# Fitting a Nanobody to a Helical Face of LapB

The target is LapB, a rubredoxin metal binding domain-containing protein from Candidatus Tectomicrobia; the sequence used may be one domain of it. In well-studied bacteria, LapB helps regulate lipopolysaccharide synthesis. The binder is a nanobody, a single antibody domain that meets its target mainly through three loops, CDR1, CDR2 and CDR3. Every structure and every binding effect described here is computed; none has been measured. Residues are numbered sequentially along each chain as shown.

Target sequence: MADENLTSPSPLRCPTCGAADQTGDTCRRCRSDLRLLQRLEADRAAELRVLARALVAGQWPEALLAAQYIHTLRQDDMSFRILGVCQLLSGQIETASATYQQHRTEIPPLS

Starting nanobody sequence: QVQLQESGGGLVQPGGSLRLSCAASGTSYNIYLMGWYRQAPGKERELVASILLDFLEYYAESVEGRFTISRDNVKNTLYLQMNSLKPEDTAMYYCRDIYRDSWGQGTQVTVSS

The two are predicted to dock like this:
């Protein structure tokens, strides 16, 4: 599957020891159980599909709620961008501006 | 007002490929929410794929893994790469700016042995 597909899993970092690029049920370094983290990432991916459906239907408030939930599950570059756009679609210009400023502060550009 | 022009349709054999293009003209917002829809004779128009900005893609189950939506920001052009085409993909394909609810006039895709 292409990485652009909403169903593609994200690489995991062990929350206990910090070891990157986890793909199994247990951390390769510290053997911590990763199944809860995997479930949360699956829930995040499922909510992206909910978001996409709301967007196509022009249901901006529902899209915003989905974007907020995605952002709550894990904050990253994608979740900030989605949240900001859904705030704009909902007419929340000042809120979207605040989200943009927070994004620049909390997620520095890496490339 | 945004104007949309589709191209790239045609007649192709099963298993073949086509790439549809949708050129957008006119001034638009920073919000880019676009989709491809199709309508076969006697059926309702259905969403095939959508994209938010340049990264959040959604696909109908019937085309997932075979079709790819993408955009070129410089040319202001939306694409639909269609691979492994089947007779049931035969339809008029429409480009839509979902946020502005603007439609193109469509391009015909016919998959026939």
């Amino acid at each position: 599957m292409a990485d652009e597909n909403l169903t593609s899993p994200s690489p995991l970092r062990c929350p206990t020891c910090g070891a990157a690029d986890q793909t199994g049920d247990t951390c390769r370094r510290c053997r911590s159980d990763l199944r809860l983290l995997q479930r949360l990432e699956a829930d995040r991916a499922a909510e992206l599909r909910v978001l996409a459906r709301a967007l196509v239907a022009g249901q901006w408030p529902e899209a915003l709620l989905a974007a907020q939930y995605i952002h709550t599950l894990r904050q990253d570059d994608m979740s900030f961008r989605i949240l900001g756009v859904c705030q704009l679609l909902s007419g929340q210009i000042e809120t979207a501006s605040a989200t943009y400023q927070q994004h620049r502060t909390e997620i520095p550009p890496l490339s | 007002q945004v104007q949309l022009q589709e191209s790239g349709g045609g007649l192709v054999q099963p298993g073949g490929s086509l790439r549809l293009s949708c050129a957008a003209s006119g001034t638009s917002y920073n919000i880019y929410l676009m989709g491809w829809y199709r309508q076969a004779p006697g059926k309702e128009r259905e969403l095939v794929a959508s994209i938010l900005l340049d990264f959040l893609e959604y696909y109908a189950e019937s085309v997932e893994g075979r079709f790819t939506i993408s955009r070129d920001n410089v040319k202001n052009t939306l694409y639909l790469q269609m691979n492994s085409l089947k007779p049931e993909d035969t339809a008029m394909y429409y480009c839509r700016d979902i946020y502005r609810d603007s439609w193109g006039q469509g391009t015909q895709v016919t998959v026939s042995s």

The site on the target is mostly helical and mostly nonpolar. Leu48, Leu51, Ala52, Leu55, Val56 and Trp60 line one part of it, and Met78, Ile82, Val85, Leu88 and Leu89 another. Arg81 adds a positive charge, and Asn5 a polar group near the start of the chain.

The starting nanobody meets this surface with Ile31 and Leu33 of CDR1, a run of CDR2 residues from Leu52 to Tyr58, and Ile98 and Tyr99 of CDR3. In the model, its Asp54 forms a salt bridge with target Arg81, and its Glu64 hydrogen-bonds to target Asn5.

## I31L and I98F

The first design changes two nonpolar loop residues. In CDR1, Ile31 lies against target Leu88 and Leu89; in CDR3, Ile98 lies against target Val56. The pair is expected to hurt binding, and the starting nanobody remains the best design so far. Phe98 keeps Val56, but Leu31 has no lasting contact, and the whole binder shifts. Binder Leu47 loses Val56, and Leu56 loses Ile82. A likely reason is that the altered side-chain shapes disturb a close nonpolar fit, though the two substitutions cannot be separated.

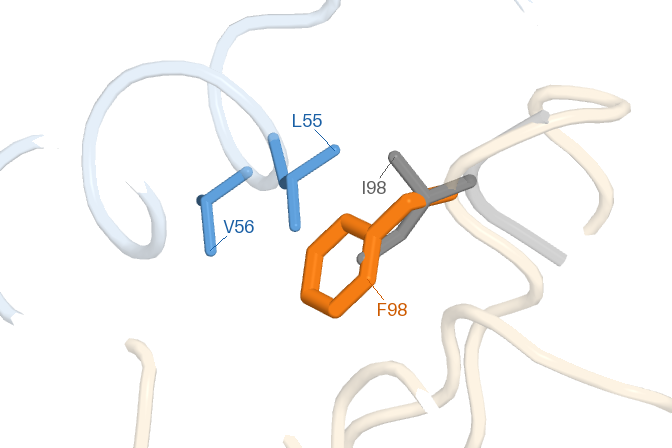
Close-up of I98F near target Leu55 and Val56, with the old side chain gray, the new one orange and the target's residues blue. The close-ups each come from a single predicted structure, whose polar contacts are dashed; only those that persist from model to model count as bonds in the text.

## L56M

Leu56, in CDR2, touches target Leu6 and Ile82. This design replaces it with Met, which is also nonpolar but longer and more flexible. The model predicts binding about level with the best design so far, which is kept. Met56 holds Leu6 and trades Ile82 for Leu51. Around it, Leu33 gains Leu89, while Asp54 loses its salt bridge with Arg81. The new nonpolar contacts may roughly offset those lost.

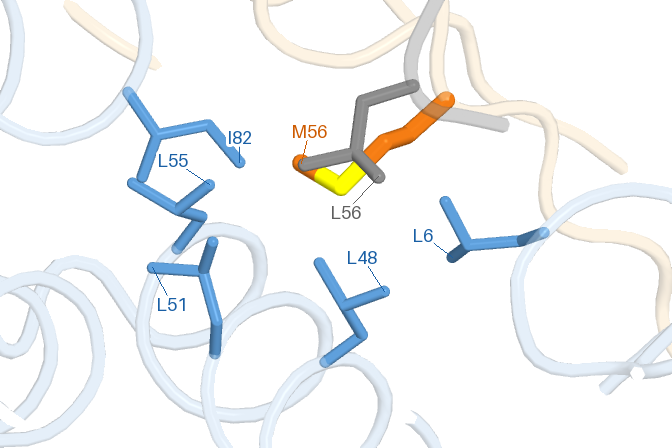
Close-up of L56M among target Leu6, Leu48, Leu51, Leu55 and Ile82.

## L33W and S50P

Leu33 of CDR1 rests on target Leu55 and Trp60, while Ser50 of CDR2 only grazes Val56. The substitutions bring in a bulky Trp and a rigid Pro. By the model, this design is far less likely to bind, so the best design so far stands. No trustworthy placement emerges, and the new contacts cannot be read. Trp may be too large for the space Leu33 fills, but Pro could equally be at fault.

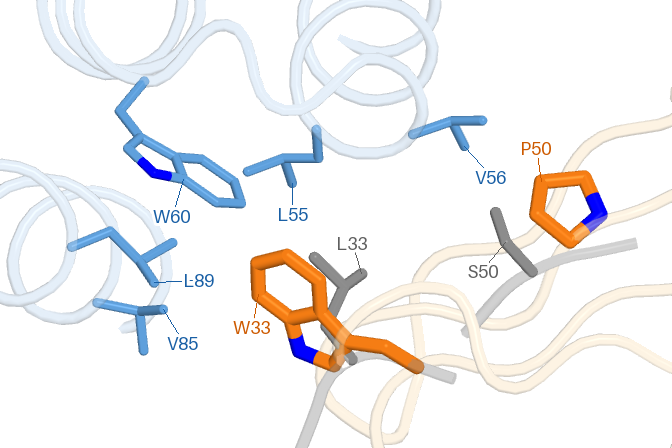
Close-up of L33W and S50P with target Leu55, Val56, Trp60, Val85 and Leu89.

## L52S and L56R

Both substitutions fall in CDR2. Leu52 covers target Val85, and Leu56 covers Leu6 and Ile82. Ser is small and polar; Arg is long and positively charged. The combination is expected to hurt binding badly and is set aside. The model gives no reliable position for either new side chain. Placing polarity and charge against nonpolar neighbors is the probable cost, with the share of each unknown.

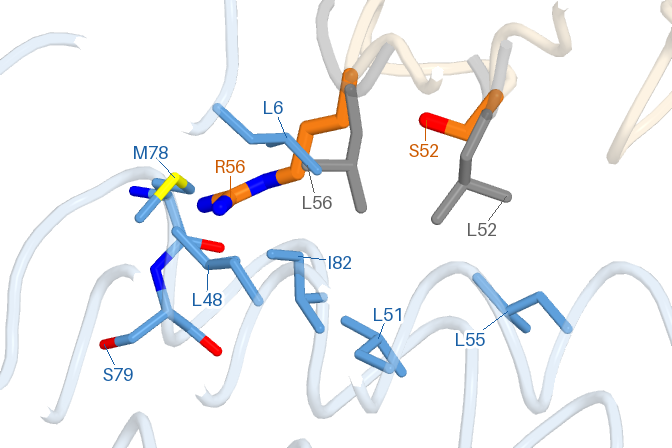
Close-up of L52S and L56R, laid onto the earlier design's pose, with target Leu6, Leu48, Leu51, Leu55, Met78, Ser79 and Ile82.

## L52V and I98V

Here two nonpolar residues become Val, which is slightly smaller than either. Leu52 sits on target Val85, and Ile98 on Val56. Predicted binding falls sharply, and the best design so far is unchanged. The binder's placement is too uncertain to show what the Val residues touch. Less nonpolar bulk at the two positions may leave the surface poorly covered, although neither substitution is tested alone.

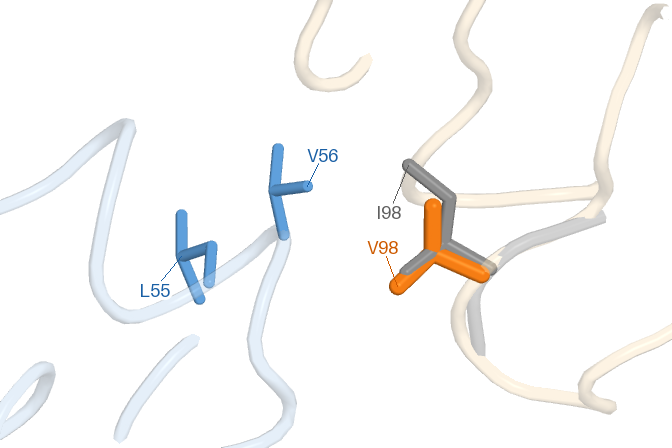
Close-up of I98V near target Leu55 and Val56.

## Y59D, R96N and Y99V

Tyr59 has no lasting contact with the target, and Arg96 only skims Val56. Tyr99 is more engaged, lying against target Trp60 and Leu89. This design makes them Asp, Asn and Val. It is far less likely to bind, by the model, and is not carried forward. Its contacts cannot be resolved. Val is much smaller than Tyr and may cover Trp60 and Leu89 poorly, but the other two substitutions could also contribute.

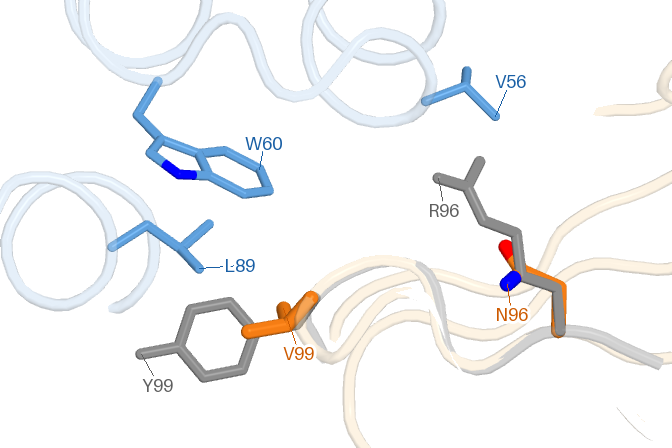
Close-up of R96N and Y99V, laid onto the earlier design's pose, with target Val56, Trp60 and Leu89.

## L33D and Y99M

Leu33 and Tyr99 share a neighbor, target Trp60; Leu33 also reaches Leu55, and Tyr99 reaches Leu89. The substitutions are Asp at 33 and Met at 99. A large loss of binding is expected, and the best design so far holds its place. Again the model commits to no clear arrangement. Asp puts a negative charge where a nonpolar side chain had been, a plausible cause, though Y99M is not cleared of blame.

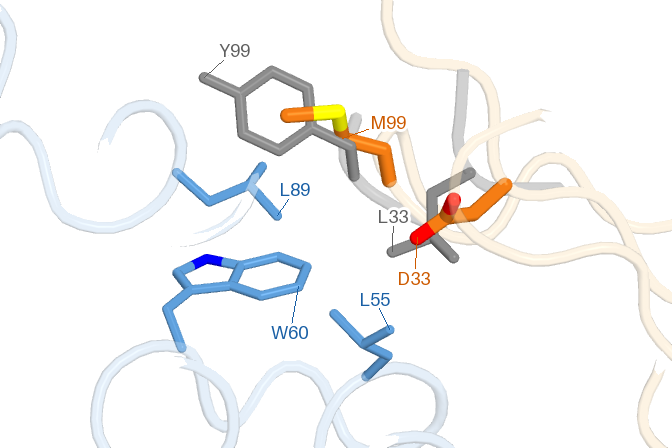
Close-up of L33D and Y99M with target Leu55, Trp60 and Leu89.

## S50N and F55Y

Ser50 makes only slight contact with target Val56. Phe55, at the tip of CDR2, covers Met78, Arg81 and Ile82. Asn is larger than Ser, and Tyr adds a hydroxyl to the Phe ring. The model expects this design to bind less well, a plain drop rather than a severe one, and it is not adopted. The new contacts remain unclear. Added polar groups may suit this largely nonpolar surface poorly, but the pair does not show which matters.

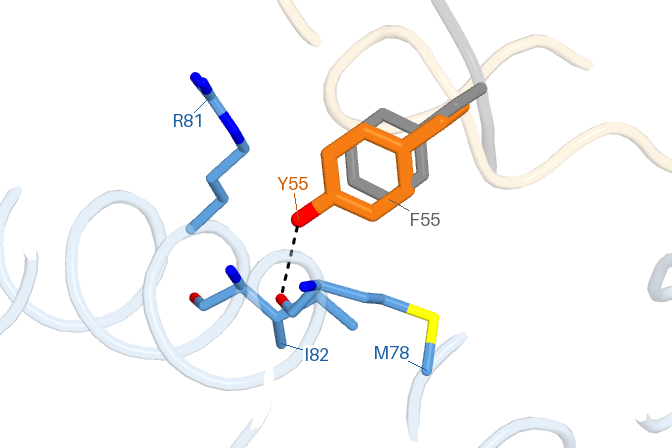
Close-up of F55Y with target Met78, Arg81 and Ile82.

## E57L, Y58H and Y99I

Glu57 grazes target Glu4 and Leu6, Tyr58 lies on Ala52, and Tyr99 covers Trp60 and Leu89. They become Leu, His and Ile. Binding is predicted to be much weaker, leaving the best design so far in place. No dependable contacts can be assigned. Both Tyr residues give way to smaller side chains, which may reduce coverage of the helices; the three effects remain tangled.

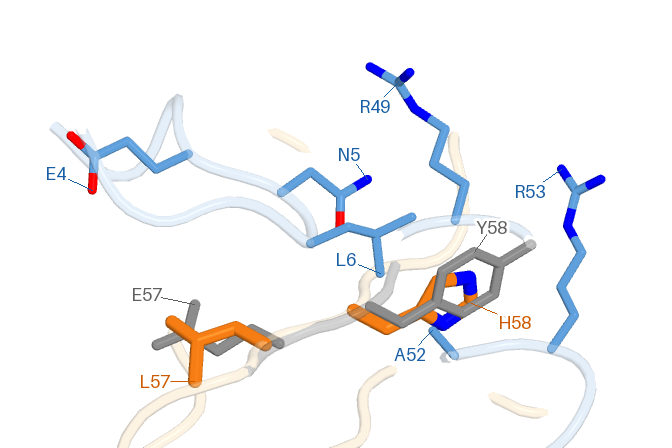
Close-up of E57L and Y58H with target Glu4, Asn5, Leu6, Arg49, Ala52 and Arg53.

## L53W and L56F

Two CDR2 Leu residues become aromatic. Leu53 touches target Val85, and Leu56 touches Leu6 and Ile82. This design is more likely to bind, by the model, and becomes the best design so far. Trp53 has no lasting contact, whereas Phe56 reaches Leu6, Leu48, Leu51, Ala52, Leu55 and Ile82. Nearby, Phe55 adds Val85. The broad nonpolar ring of Phe56 plausibly explains the gain, but L53W comes with it and its share is unknown.

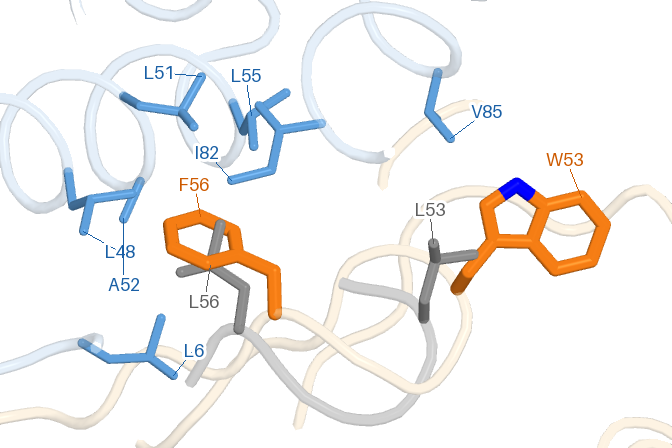
Close-up of L53W and L56F among target Leu6, Leu48, Leu51, Ala52, Leu55, Ile82 and Val85.

## L52Y and F55D

In the new best design so far, Leu52 lies against target Leu55 and Val85, and Phe55 against Arg81, Ile82 and Val85. The substitutions are Tyr at 52 and Asp at 55. They are expected to hurt binding greatly, and the design is dropped. Neither new side chain has a credible position. Asp gives up the nonpolar ring that faced Ile82 and Val85, a likely cost even with Arg81 nearby; L52Y may add to it.

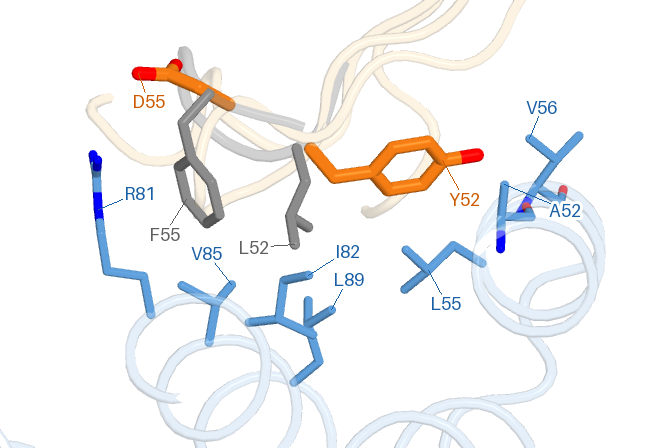
Close-up of L52Y and F55D, laid onto the earlier design's pose, with target Ala52, Leu55, Val56, Arg81, Ile82, Val85 and Leu89.

## L52E, Y58W and I98H

Leu52 touches target Leu55 and Val85, Tyr58 touches Ala52, and Ile98 touches Val56. Their replacements are Glu, Trp and His. Far weaker binding is predicted, and the best design so far is retained. The interface cannot be read with any confidence. Glu's charge beside Leu55 and Val85 is a reasonable suspect, but three substitutions at once prevent a firm assignment.

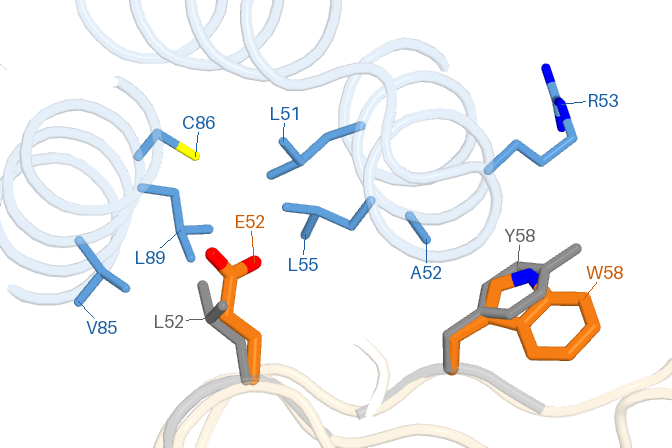
Close-up of L52E and Y58W, laid onto the earlier design's pose, with target Leu51, Ala52, Arg53, Leu55, Val85, Cys86 and Leu89.

## Y32L

Tyr32, in CDR1, lies against target Val85, Leu88 and Leu89. This single substitution replaces its polar-tipped ring with the smaller, wholly nonpolar Leu. The change is expected to help, and the design becomes the best so far. Leu32 touches the same three residues, so the list of contacts alone does not explain the gain. A fully nonpolar side chain may simply suit these neighbors better.

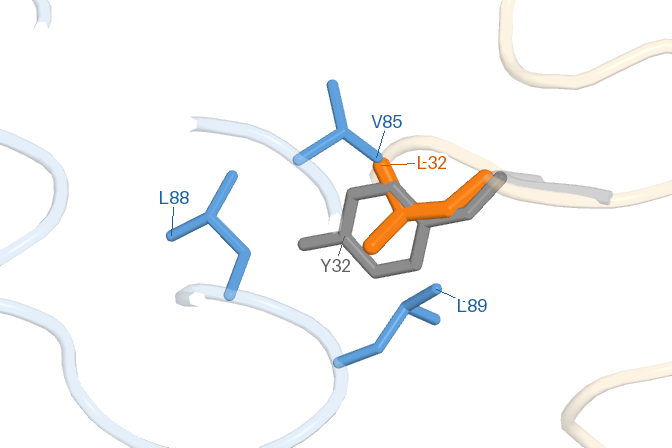
Close-up of Y32L with target Val85, Leu88 and Leu89.

## Y29S and Y58D

Tyr29 of CDR1 has no lasting contact with the target, while Tyr58 of CDR2 rests on Ala52. Ser and Asp take their places. By the model, binding becomes far less likely, and the substitutions are not kept. Where the new residues settle is unclear. The charge of Asp58 near a nonpolar helix surface may be responsible, but this pair cannot rule out Y29S.

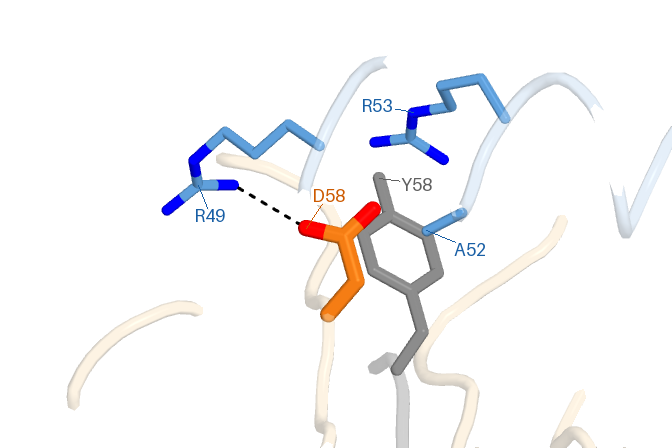
Close-up of Y58D with target Arg49, Ala52 and Arg53.

## Y99K

Tyr99 covers target Trp60 and Leu89. Lys, tried here alone, is long and flexible, with a positive charge at its end. Predicted binding is essentially unchanged, so the best design so far stays as it is. Lys99 still touches both residues, and its side chain hydrogen-bonds to the backbone of Leu89. Tyr58 also gains Leu6. The long nonpolar part of Lys, with its new hydrogen bond, may make up for the lost ring.

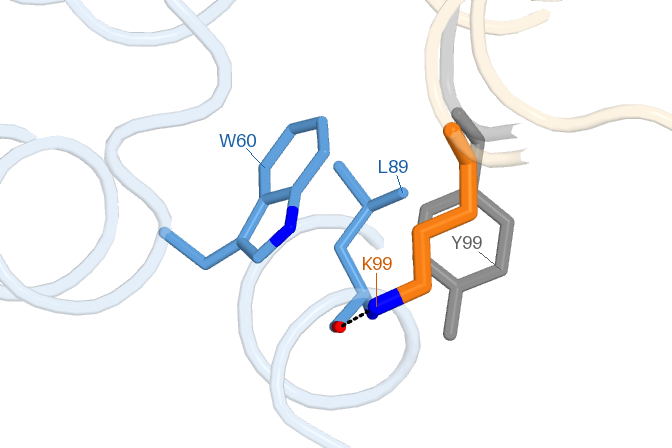
Close-up of Y99K with target Trp60 and Leu89.

## L52I, Y58F and I98L

These substitutions are gentle: Ile for Leu52, Phe for Tyr58 and Leu for Ile98. The old residues touch Leu55 and Val85, Ala52, and Val56 respectively. Even so, a large loss is expected, and the best design so far is kept. All three positions hold their contacts, and Phe58 adds Val56. Phe56, however, loses Ala52 and Leu55 while gaining Met78. These modest changes do not explain so large a drop.

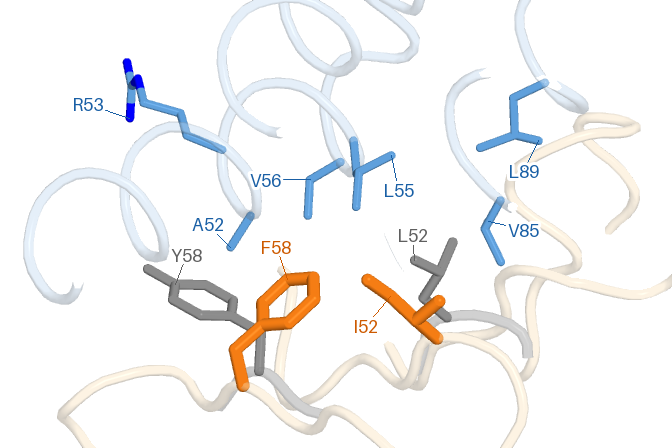
Close-up of L52I and Y58F with target Ala52, Arg53, Leu55, Val56, Val85 and Leu89.

## Y58D

This design tests Asp at position 58 by itself. Tyr58 lies against target Ala52. Binding is predicted to suffer severely, and Tyr58 is retained. The model offers no firm contacts for Asp58. With no other substitution present, Y58D is enough to cause a large predicted loss, probably because a charged, smaller side chain replaces a large aromatic one.

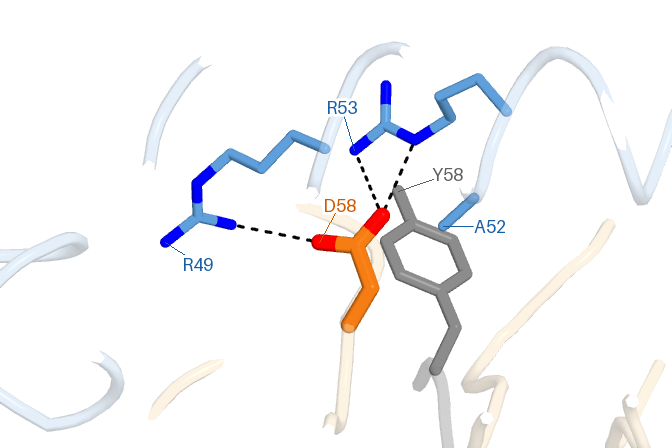
Close-up of Y58D, as a single substitution, with target Arg49, Ala52 and Arg53.

## F55Q and E57Y

Phe55 covers target Arg81, Ile82 and Val85; Glu57 only brushes Leu6. Gln and Tyr replace them. The design is much less likely to bind, by the model, and the best design so far remains. The new contacts are unresolved. Gln offers a polar amide where an aromatic ring met Ile82 and Val85, which may be costly, though E57Y could share the blame.

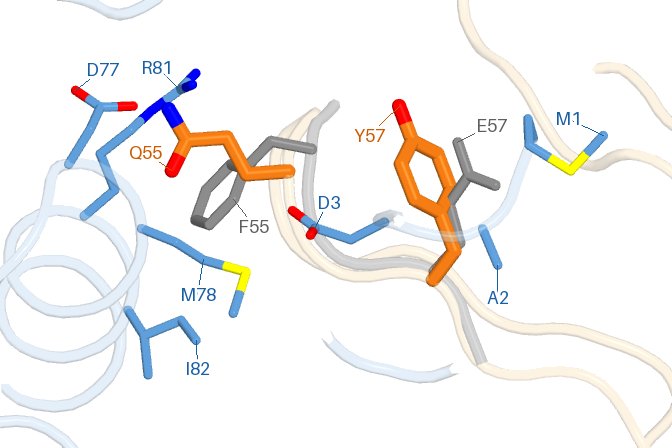
Close-up of F55Q and E57Y, laid onto the earlier design's pose, with target Met1, Ala2, Asp3, Asp77, Met78, Arg81 and Ile82.

## N30P, E57P and Y99K

Asn30 of CDR1 has no lasting contact, Glu57 of CDR2 brushes target Leu6, and Tyr99 of CDR3 covers Trp60 and Leu89. The first two become Pro and the third Lys. Together they are expected to help, and this design becomes the best so far. Neither Pro has a lasting contact. Lys99 touches Trp60 and Leu89, and its side chain hydrogen-bonds to the backbone of Leu89. Since Y99K alone left the prediction level, the gain seems to need one or both Pro residues, perhaps by stiffening the loops.

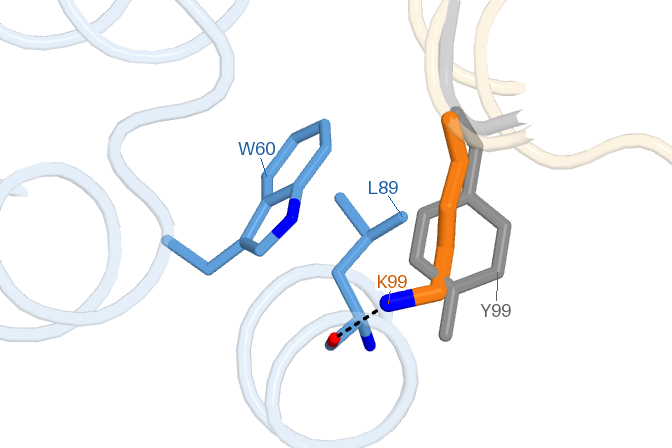
Close-up of Y99K, made together with N30P and E57P, with target Trp60 and Leu89.

## The overall best design

This last design is the overall best. It carries N30P, Y32L, L53W, L56F, E57P and Y99K, and its predicted binding is far better than that of the starting nanobody.

Final nanobody sequence: QVQLQESGGGLVQPGGSLRLSCAASGTSYPILLMGWYRQAPGKERELVASILWDFFPYYAESVEGRFTISRDNVKNTLYLQMNSLKPEDTAMYYCRDIKRDSWGQGTQVTVSS

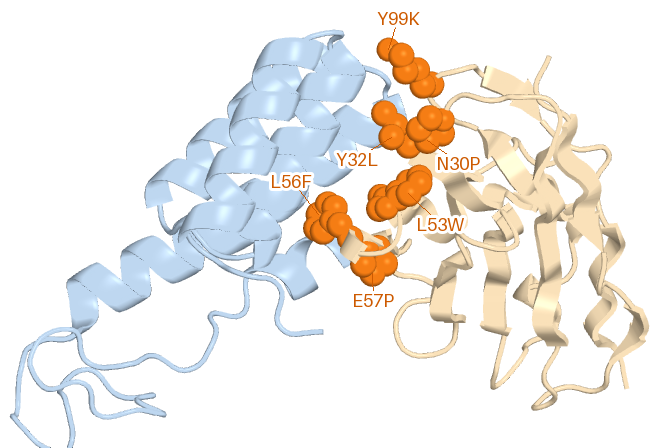
The whole final complex, with the target pale blue, the binder pale orange, and the side chains that differ from the start shown as orange spheres.

## What this target wants from a binder

The predictions favor a continuous nonpolar surface across the target's helices. At the center is position 56, where Phe covers Leu48, Leu51, Ala52 and Leu55. Met is about as good as the original Leu, while Arg appears only in a failed pair. Next to it, Phe55 covers Arg81, Ile82 and Val85; Tyr, Asp and Gln all accompany losses there, though never alone.

Leu suits position 32, against Val85, Leu88 and Leu89. Leu is also the safest choice at 33, facing Leu55 and Trp60, and at 52, facing Leu55, Ile82 and Val85. Every replacement tried at 33 or 52 belongs to a losing combination, so the caution is sound but the individual blame is not settled. The same holds for Ile98, although it is not among the main contacts of the final model.

Position 58 favors Tyr against Ala52, and Asp is the clearest thing to avoid, since it fails alone. Position 99 favors a long side chain that can reach Trp60 and Leu89: Tyr and Lys are predicted to be equivalent when compared directly. The shorter Val and Ile, and also Met, appear only in losing combinations.

Leu47 on Val56 and Glu61 on Ala2 complete the final interface. Positions 30, 53 and 57 touch little, yet Pro, Trp and Pro there accompany gains, so substitutions outside the direct contacts deserve testing too. Above all, the predictions advise against placing charge on the nonpolar helices unless, as with Lys99, the side chain can keep its nonpolar contacts and find a polar partner.